# Swapping side chains on a minibinder for adenosylcobinamide kinase

The starting design is an 86-residue minibinder that lies against its target with one helix and one strand. The target is adenosylcobinamide kinase from Halobacillus, possibly just one domain of it. All structures and outcomes here are computed predictions, with no affinity measurements behind them.

Target sequence: MDFITGGAHNGKLAWALQHYEGEAAVIRQRNAFDKGAASLVIVDQVETMIGERNDAQKFFQKLMDWERDNDVRQLVFIGTDITSGIVPMEAKDRKWRDDVGFQYQQFMKDAEAVYRIWFGIPQQIK

Starting design: QEAMAKIFMKELRGLPREEQKRAILKMLLAVFGREGGLSEEERRDLEETAEAVAEMLVNRMDELEYVIVRYHPETGVMLVKIVPKQ

Co-folded model of the target and the binder:
Amino acid sequence: MDFITGGAHNGKLAWALQHYEGEAAVIRQRNAFDKGAASLVIVDQVETMIGERNDAQKFFQKLMDWERDNDVRQLVFIGTDITSGIVPMEAKDRKWRDDVGFQYQQFMKDAEAVYRIWFGIPQQIK
Amino acid sequence: QEAMAKIFMKELRGLPREEQKRAILKMLLAVFGREGGLSEEERRDLEETAEAVAEMLVNRMDELEYVIVRYHPETGVMLVKIVPKQ
């Protein structure tokens, strides 16, 4: 599994679609993928999934297990870096920021490669 | 049964990015909006897909011929394939 991060509107999905070969299944909703024919899955906006759903972690694990079960499968997680910059005023937004930060640490640990996209320019940091 | 949009990069050449995004979104809505009925979430997914395709044009318009977008209403999955120039 690979992880892509960077600022909002930095071209993360556009870069991923061009970097990974083949037809990509793009998922922005956790209910999307049980029986797709695609061998490349890109999960966009994982920070939104973490904020909206208590079972986001189980969904991510299901996809990682799916990738592990067949060598031709590729999984990419894309998440906006929301953990830097201005501290949110509301407690729920601080919790969301913290939850995203903890999940991103786990993605960075588990990923084979990690990319940071800065205005369309990739930097491989793992 | 399965709808497919084919977006040629040469038809978007020379347009500002916001016009490219709107043209791509119009093509996606014309192909997918009639058959499946779109939720607000699905419409937002098409808008963000149109944004991503328009962003590819910033760096790679001369390398790409077209993009294929397919939509599976039973799963909600968007399939995107990039076809380079030969």

The binder's second helix runs from the target's R28 loop to a target helix carrying L13, A14, L17 and Q18. At one end, binder residues D45, E48 and T49 gather around R28. Farther along, the binder's A52 meets L13, M56 covers A14, L17 and Q18, and R60 hydrogen-bonds to Q18.

The binder's third strand pairs with a target strand through backbone hydrogen bonds, from its M78 to the target's V26 and from its V80 to the target's A24. On the neighbouring binder strand, R70 forms a salt bridge with the target's E23.

Each step makes a swap in the running best, initially the starting design, and is compared with it.

## Step 1: R60E

Is R60E a predicted upgrade over the running best for binding?

Result: No, it is a large downgrade. Arginine at this position on the binder's second helix lies against the target's Q18 and hydrogen-bonds to it. Glutamate keeps the contact but loses the bond. It also reverses the charge, which may suit a site containing the acidic E21 and E23 poorly.

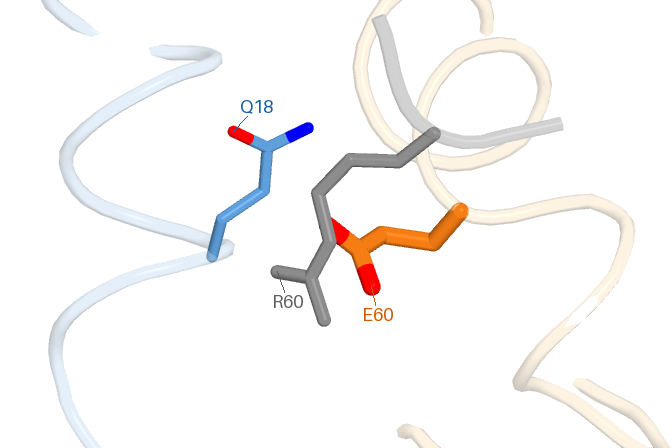
R60E beside the target's Q18, with the old side chain in gray, the new one in orange and target residues in blue. Only one of the repeated predictions is pictured each time, with dashes for its possible hydrogen bonds; the text goes by what most predictions agree on, which may be fewer bonds.

## Step 2: A52M

Does A52M weaken predicted binding to the target?

Result: Yes, by a wide margin. The binder's A52 rests its methyl group on the target's L13. With methionine, the complex cannot be placed reliably. A likely reading is that the helices sit too close here to admit a long side chain.

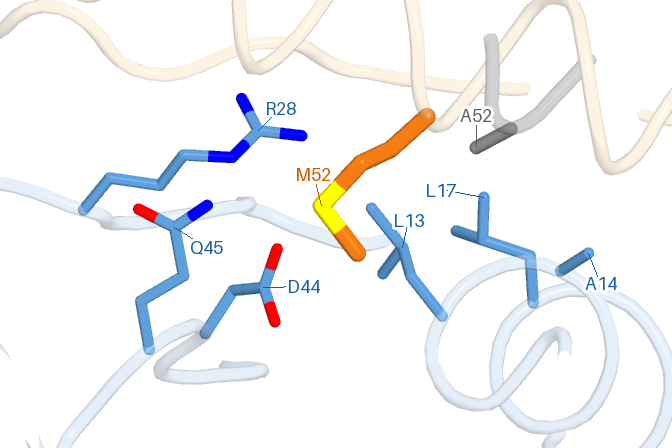
A52M laid onto the earlier design's pose, near target residues L13, A14, L17 and R28.

## Step 3: T75F

Is the T75F variant modelled as a weaker or stronger partner for the target?

Result: Much weaker, it appears. T75 lies in the binder loop before the third strand and only grazes the target's N31 and A32. The phenylalanine variant has no dependable docked arrangement. Such light starting contacts do not explain so large a change.

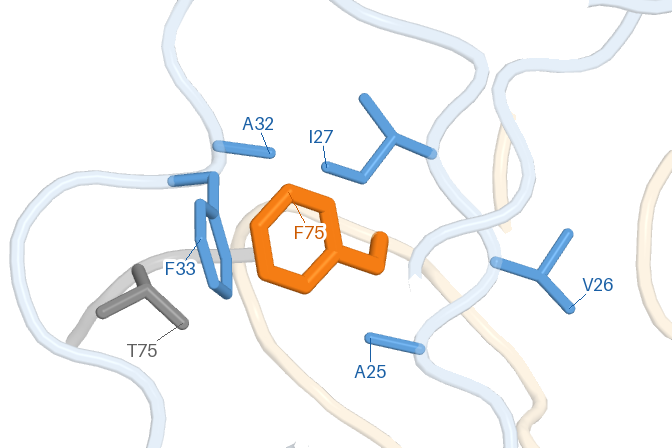
T75F laid onto the earlier design's pose, near target residues A25 to I27, A32 and F33.

## Step 4: T75V

With T75V, does predicted binding to the target drop?

Result: Yes, it drops sharply. Again the model cannot settle on a placement. Valine is about the size of threonine, so bulk cannot account for both swaps at this loop position. Both remove a hydroxyl, which may support the binder's loop shape or keep it comfortable in water.

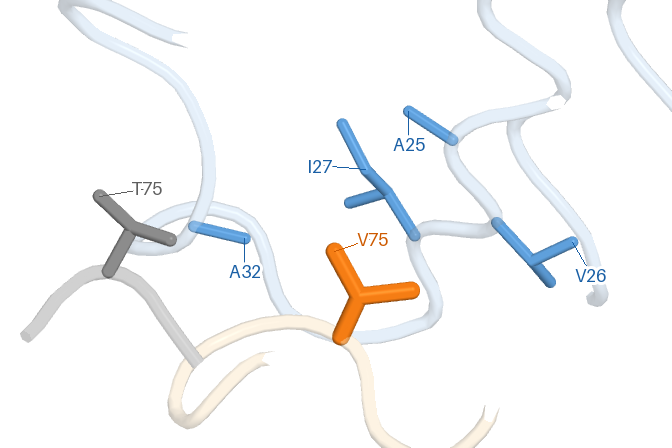
T75V laid onto the earlier design's pose, near target residues A25 to I27 and A32.

## Step 5: R60N

Is R60N a gain, a loss or neutral for predicted binding?

Result: Neutral, and the running best stays. Asparagine gives up arginine's hydrogen bond and only brushes the target's Q18, while the binder's L79 picks up contact with the target's A37. The bond therefore seems dispensable, which makes negative charge the more plausible problem with R60E.

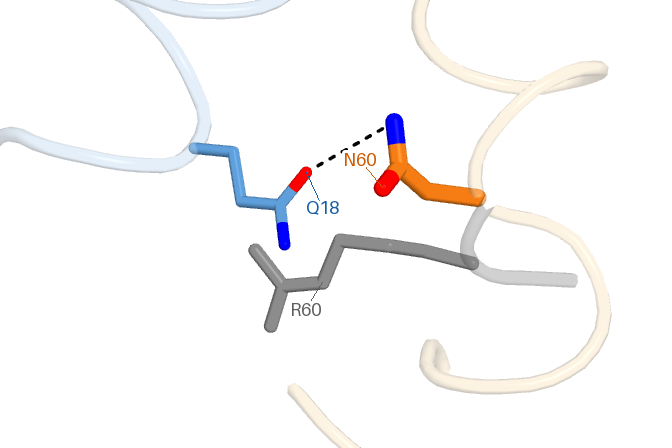
R60N beside the target's Q18.

## Step 6: D45H

Can D45H be regarded as beneficial for modelled engagement of the target?

Result: No, it is detrimental. Aspartate on the binder's second helix holds the target's R28 through a salt bridge, a backbone hydrogen bond and close contact. Histidine instead touches and hydrogen-bonds to the target's Q29.

Elsewhere, the binder's T75 settles against A32, but its R70 and L79 lose their hold on E23. A mostly neutral ring is probably a poor substitute for a carboxylate beside arginine.

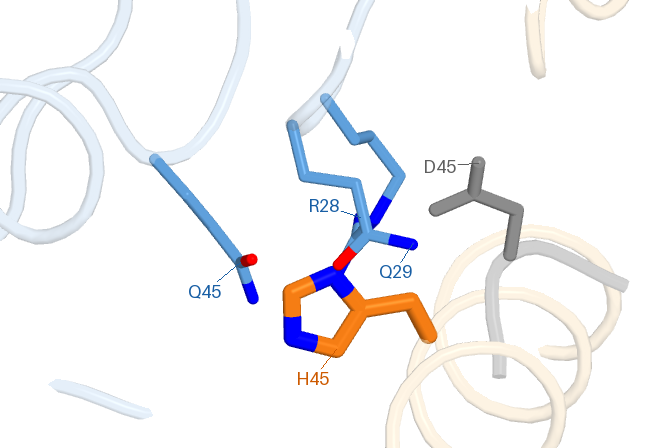
D45H near target residues R28, Q29 and Q45.

## Step 7: M56N

Is M56N a predicted upgrade over the running best?

Result: No, it is a downgrade. The binder's methionine spreads across A14, L17 and Q18 on the target helix. Asparagine trades that coverage for a hydrogen bond to the backbone of A14, and the binder's T49 gains contact with R28. The new bond apparently cannot repay the lost nonpolar packing.

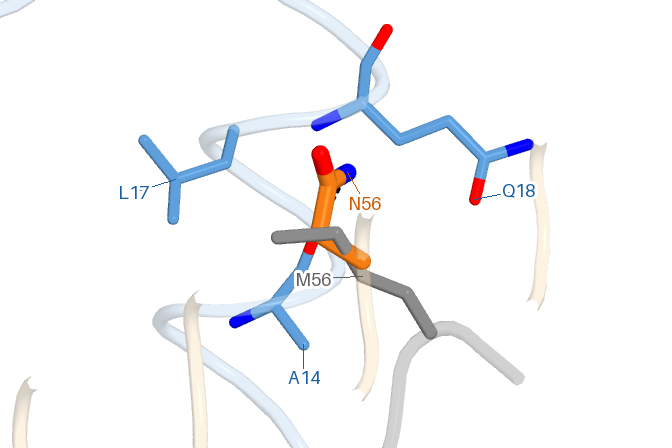
M56N near target residues A14, L17 and Q18.

## Step 8: R60Y

Does R60Y make this design a weaker binder in the prediction?

Result: Yes, weaker. Tyrosine leaves the target's Q18 and leans on A14. The binder's T49 gains contact with R28, but its E48 loses the hydrogen bond to Q45, A52 lets go of L13, and M56 lets go of Q18. Since the small asparagine is tolerated here, the rigid ring may be unseating the binder helix.

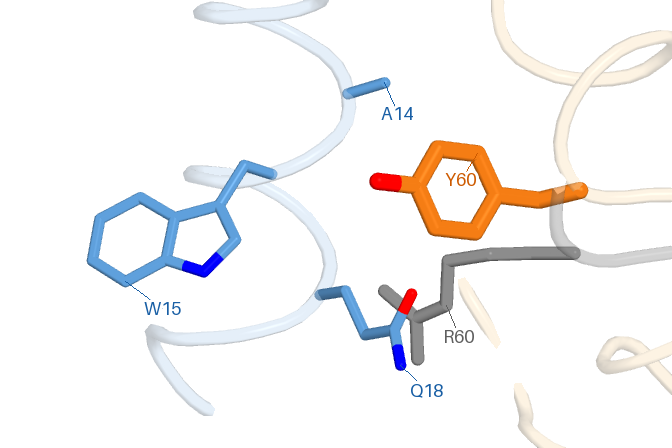
R60Y near target residues A14, W15 and Q18, with the old binder laid onto the new pose.

## Step 9: D45L

Is the D45L variant expected to be a weaker or stronger partner?

Result: Far weaker, it appears. Leucine has neither charge nor a polar side chain to offer the target's R28, and the binding arrangement becomes uncertain. Together with D45H, this suggests that binder position 45 needs its acidic character.

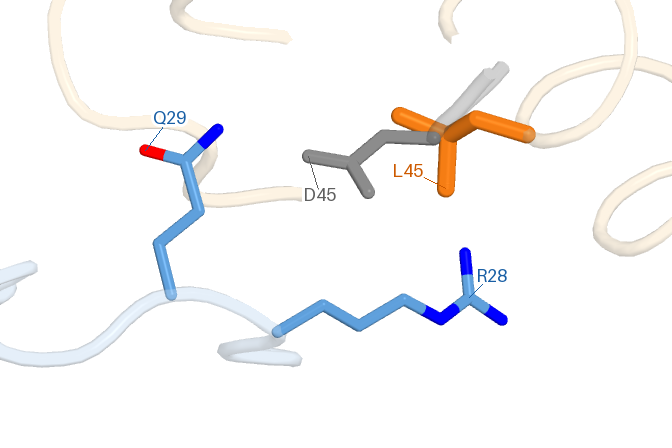
D45L near target residues R28 and Q29.

## Step 10: L64S

With L64S, does computed binding drop?

Result: No, it holds about steady, and the swap is not kept. L64, in the loop after the binder's second helix, just skims the target's Q18. Serine makes no lasting contact with the target. There seems to be little interface to lose at this position.

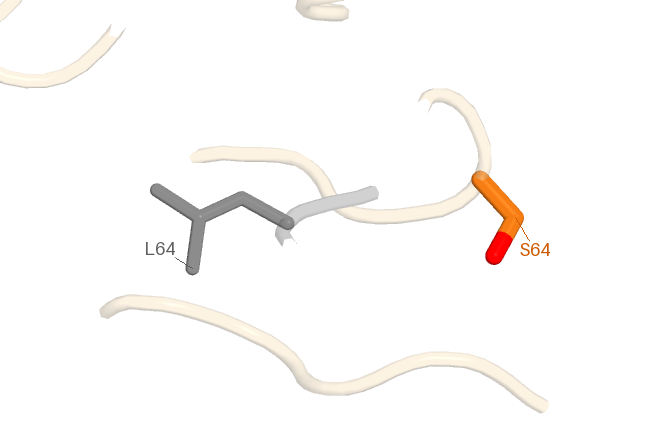
L64S with the old binder laid onto the new pose and no target residue close enough to draw.

## Step 11: V77P

Does V77P count as a gain, a loss or neutral for predicted binding?

Result: A large loss. The binder's V77 rests on the target's A25, and the proline variant yields no trustworthy placement. Proline lacks a backbone NH and restricts the chain's geometry, so it probably distorts the strand just where M78 pairs with the target's V26.

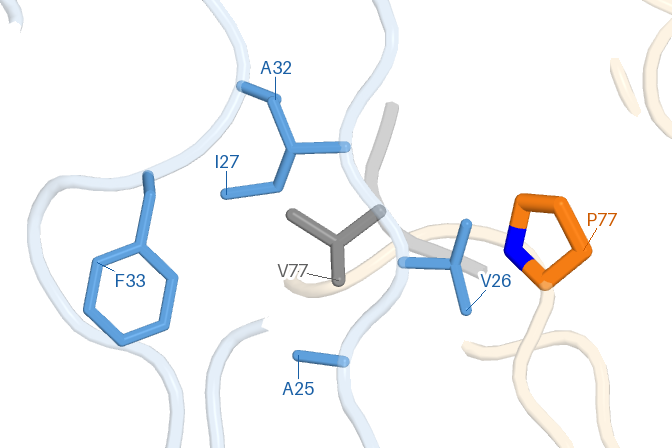
V77P laid onto the earlier design's pose, near target residues A25 to I27, A32 and F33.

## Step 12: M56R

Is M56R expected to benefit engagement of the target?

Result: No, it is strongly detrimental. Arginine replaces the methionine covering the target's A14, L17 and Q18, and the docking becomes unreliable. Burying a charge against this largely nonpolar patch would be costly. As with M56N, the likely lesson is that position 56 needs a hydrophobic side chain.

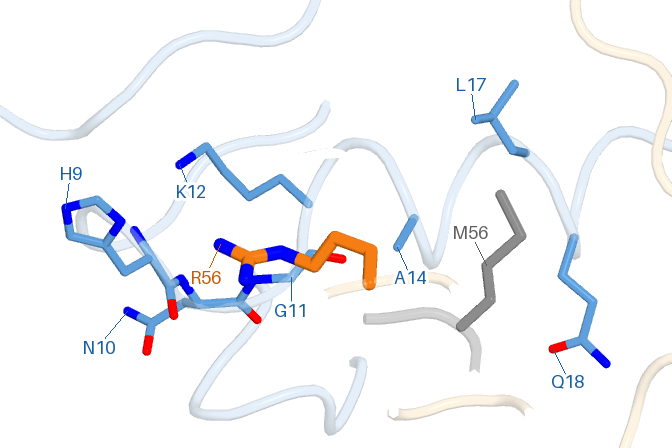
M56R near target residues H9 to K12, A14, L17 and Q18.

## Step 13: L79T

Is L79T a predicted upgrade over the running best?

Result: Yes, it is an upgrade, and it becomes the running best. Leucine on the binder's third strand touches the target's E23 and A25. Threonine keeps those contacts and adds a hydrogen bond to E23. A hydroxyl is a natural neighbour for glutamate, and threonine's branched shape favors strands, so either feature may help. Subsequent steps carry L79T.

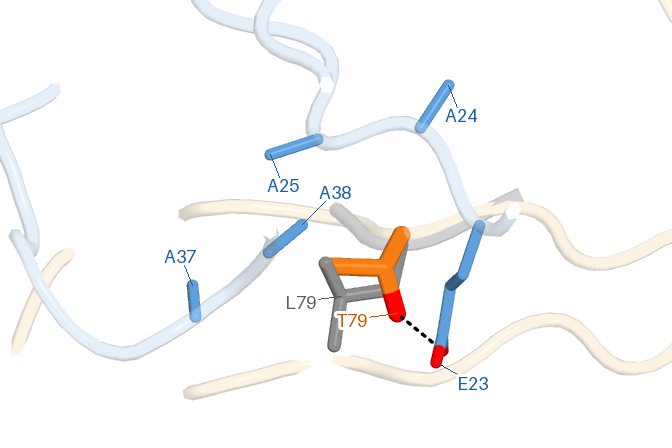
L79T near target residues E23 to A25, A37 and A38.

## Step 14: K81H

Does K81H weaken modelled binding?

Result: Yes, it is weaker. Lysine and histidine at this binder strand position both lie against the target's E23, so the contacts do not explain the difference. Lysine's positive charge may offer an attraction to glutamate that histidine largely lacks.

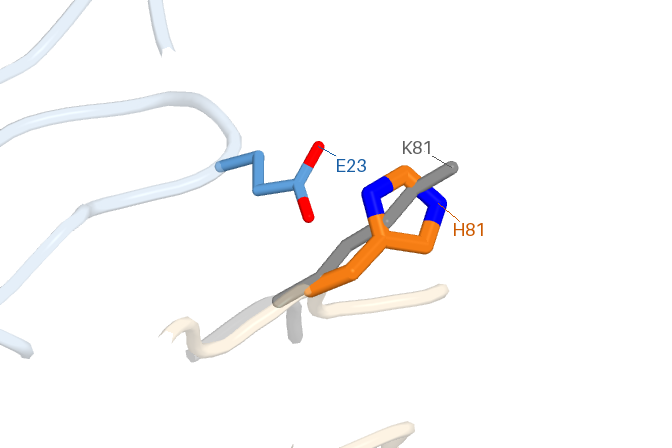
K81H beside the target's E23.

## Step 15: E42M

Is the E42M variant a weaker or stronger partner in the model?

Result: Apparently neither, so the running best stays. E42, early in the binder's second helix, touches the target's R30, while methionine finds no stable contact. This pairing at the edge of the interface seems to contribute little, despite its opposite charges.

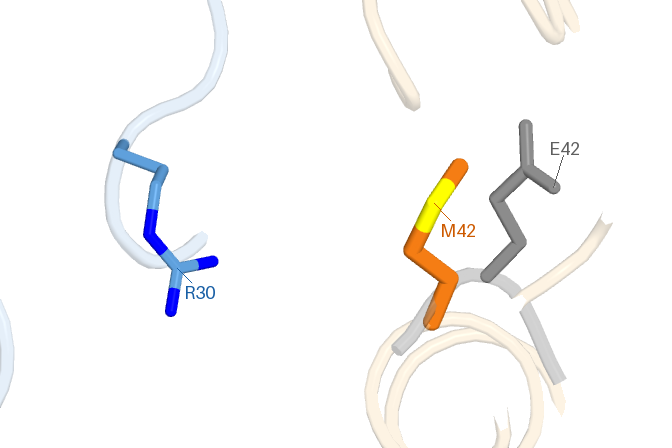
E42M near the target's R30.

## Step 16: V80W

With V80W, does predicted binding drop?

Result: Yes, steeply. The binder's V80 sits against the target's L17 and shares a backbone hydrogen bond with A24. Tryptophan touches L17, A24 and V26, but the backbone bond disappears. The large ring probably wedges the strands apart, at a cost that wider contact cannot cover.

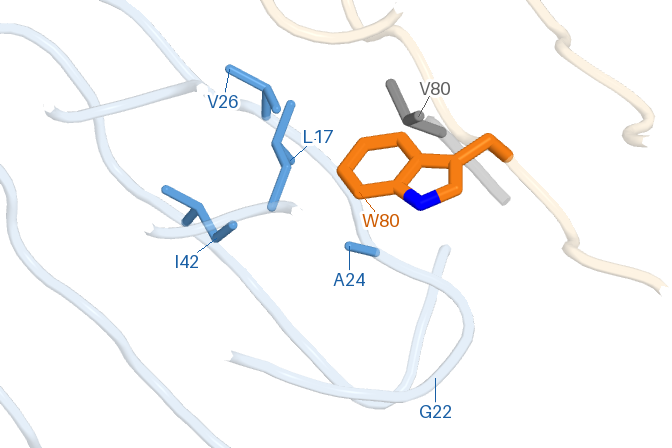
V80W near target residues L17, G22, A24, V26 and I42.

## Step 17: A52I

Is A52I a gain, a loss or neutral for computed binding?

Result: A large loss. In the running best, the binder's A52 touches both L13 and A14 on the target helix. Isoleucine keeps only L13, and the binder's E55 also loses contact with A14. The added bulk seems to prop the helices apart.

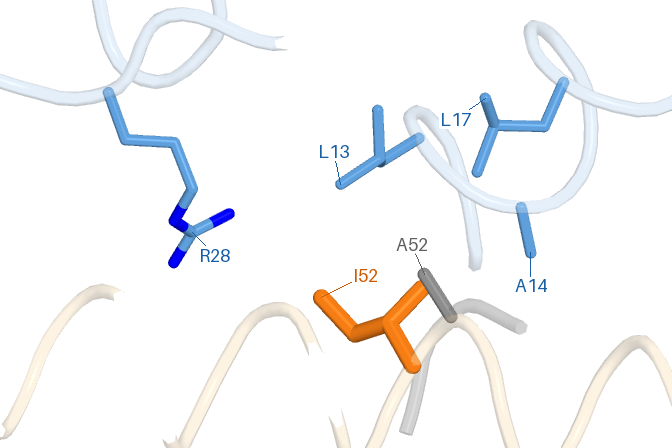
A52I near target residues L13, A14, L17 and R28.

## Step 18: A52M

Can A52M, now with L79T present, be regarded as beneficial for predicted engagement?

Result: No, it is again strongly detrimental. Methionine keeps the target's L13, loses A14 and reaches D44 as the binder shifts position. The binder's I82 gains contact with L17, but its E42 leaves R30 and its E55 leaves A14. Every enlargement tried at position 52 points to a gap sized for alanine.

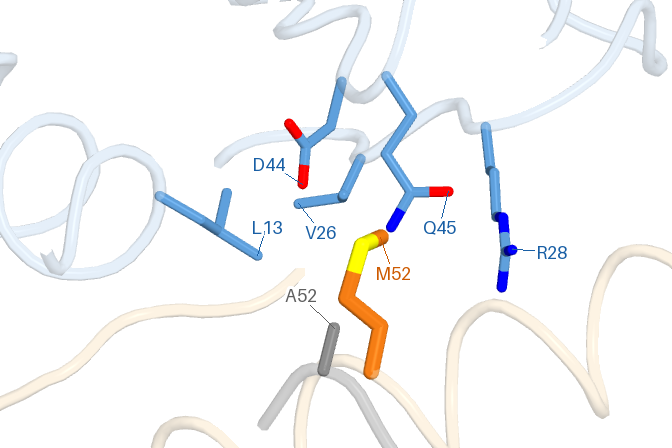
A52M near target residues L13, V26, R28, D44 and Q45, with the old binder laid onto the new pose.

## Step 19: I82K

Is I82K a predicted upgrade over the running best?

Result: Yes, it is an upgrade, and it becomes the running best. Before the swap, I82 on the binder's third strand only grazes the target's L17. Lysine hydrogen-bonds to the backbone of L17 and Y20 and lies along E21. Its amino group probably suits the exposed carbonyl oxygens where the target helix turns into a loop.

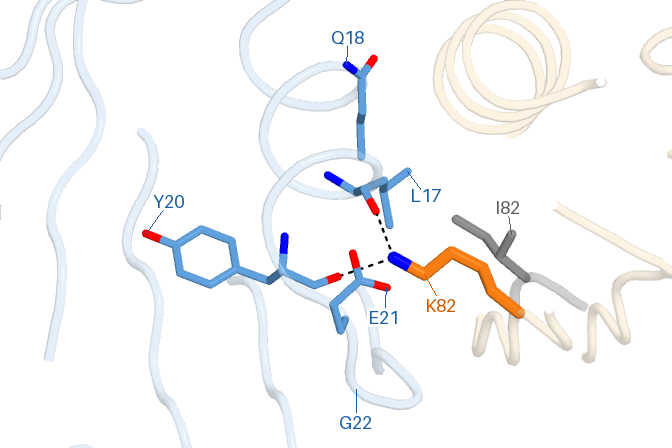
I82K near target residues L17, Q18, Y20, E21 and G22.

## The final design: L79T+I82K

The best design overall carries L79T+I82K. It is predicted to bind far better than the start, and its interface is modelled with confidence.

Final design: QEAMAKIFMKELRGLPREEQKRAILKMLLAVFGREGGLSEEERRDLEETAEAVAEMLVNRMDELEYVIVRYHPETGVMTVKKVPKQ

The strand pairing remains, while some side-chain contacts differ. The binder's N59 now hydrogen-bonds to the target's Q18, and R60 forms a salt bridge with E21. D45 still touches R28, but only E48 retains a salt bridge to it. T79 rests on A25 without its earlier bond to E23, so that bond is an uncertain explanation for its benefit.

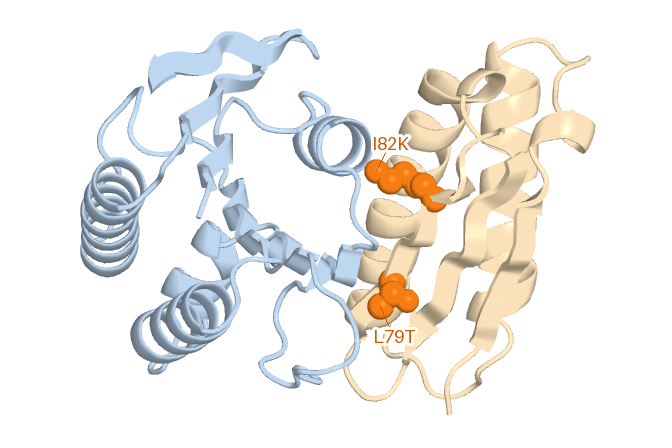
The whole final complex, with the target in pale blue, the binder in pale orange and the side chains changed by L79T+I82K as orange spheres.

## What this target wants from a binder

The predictions favor a helix and a strand that both fit closely. On the binder helix, they favor aspartate at 45, alongside E48 and T49, facing the target's R28. Against the target helix, they favor tiny alanine at 52 and hydrophobic methionine at 56. Position 60 accepts arginine or asparagine, while glutamate and tyrosine are best avoided.

On the binder strand, the predictions favor intact backbone pairing at 78 and 80, with compact valines at 77 and 80. They also favor threonine at 79, lysine at 81 beside the target's E23, and lysine at 82 reaching the backbone of the target's L17 and Y20. The preceding loop does best with its threonine at 75, while positions 42 and 64 tolerate the swaps tried.

The main predicted liabilities are extra bulk at 52 or 80, a polar or charged side chain at 56, a nonpolar one at 75, loss of the acid at 45, and proline at 77.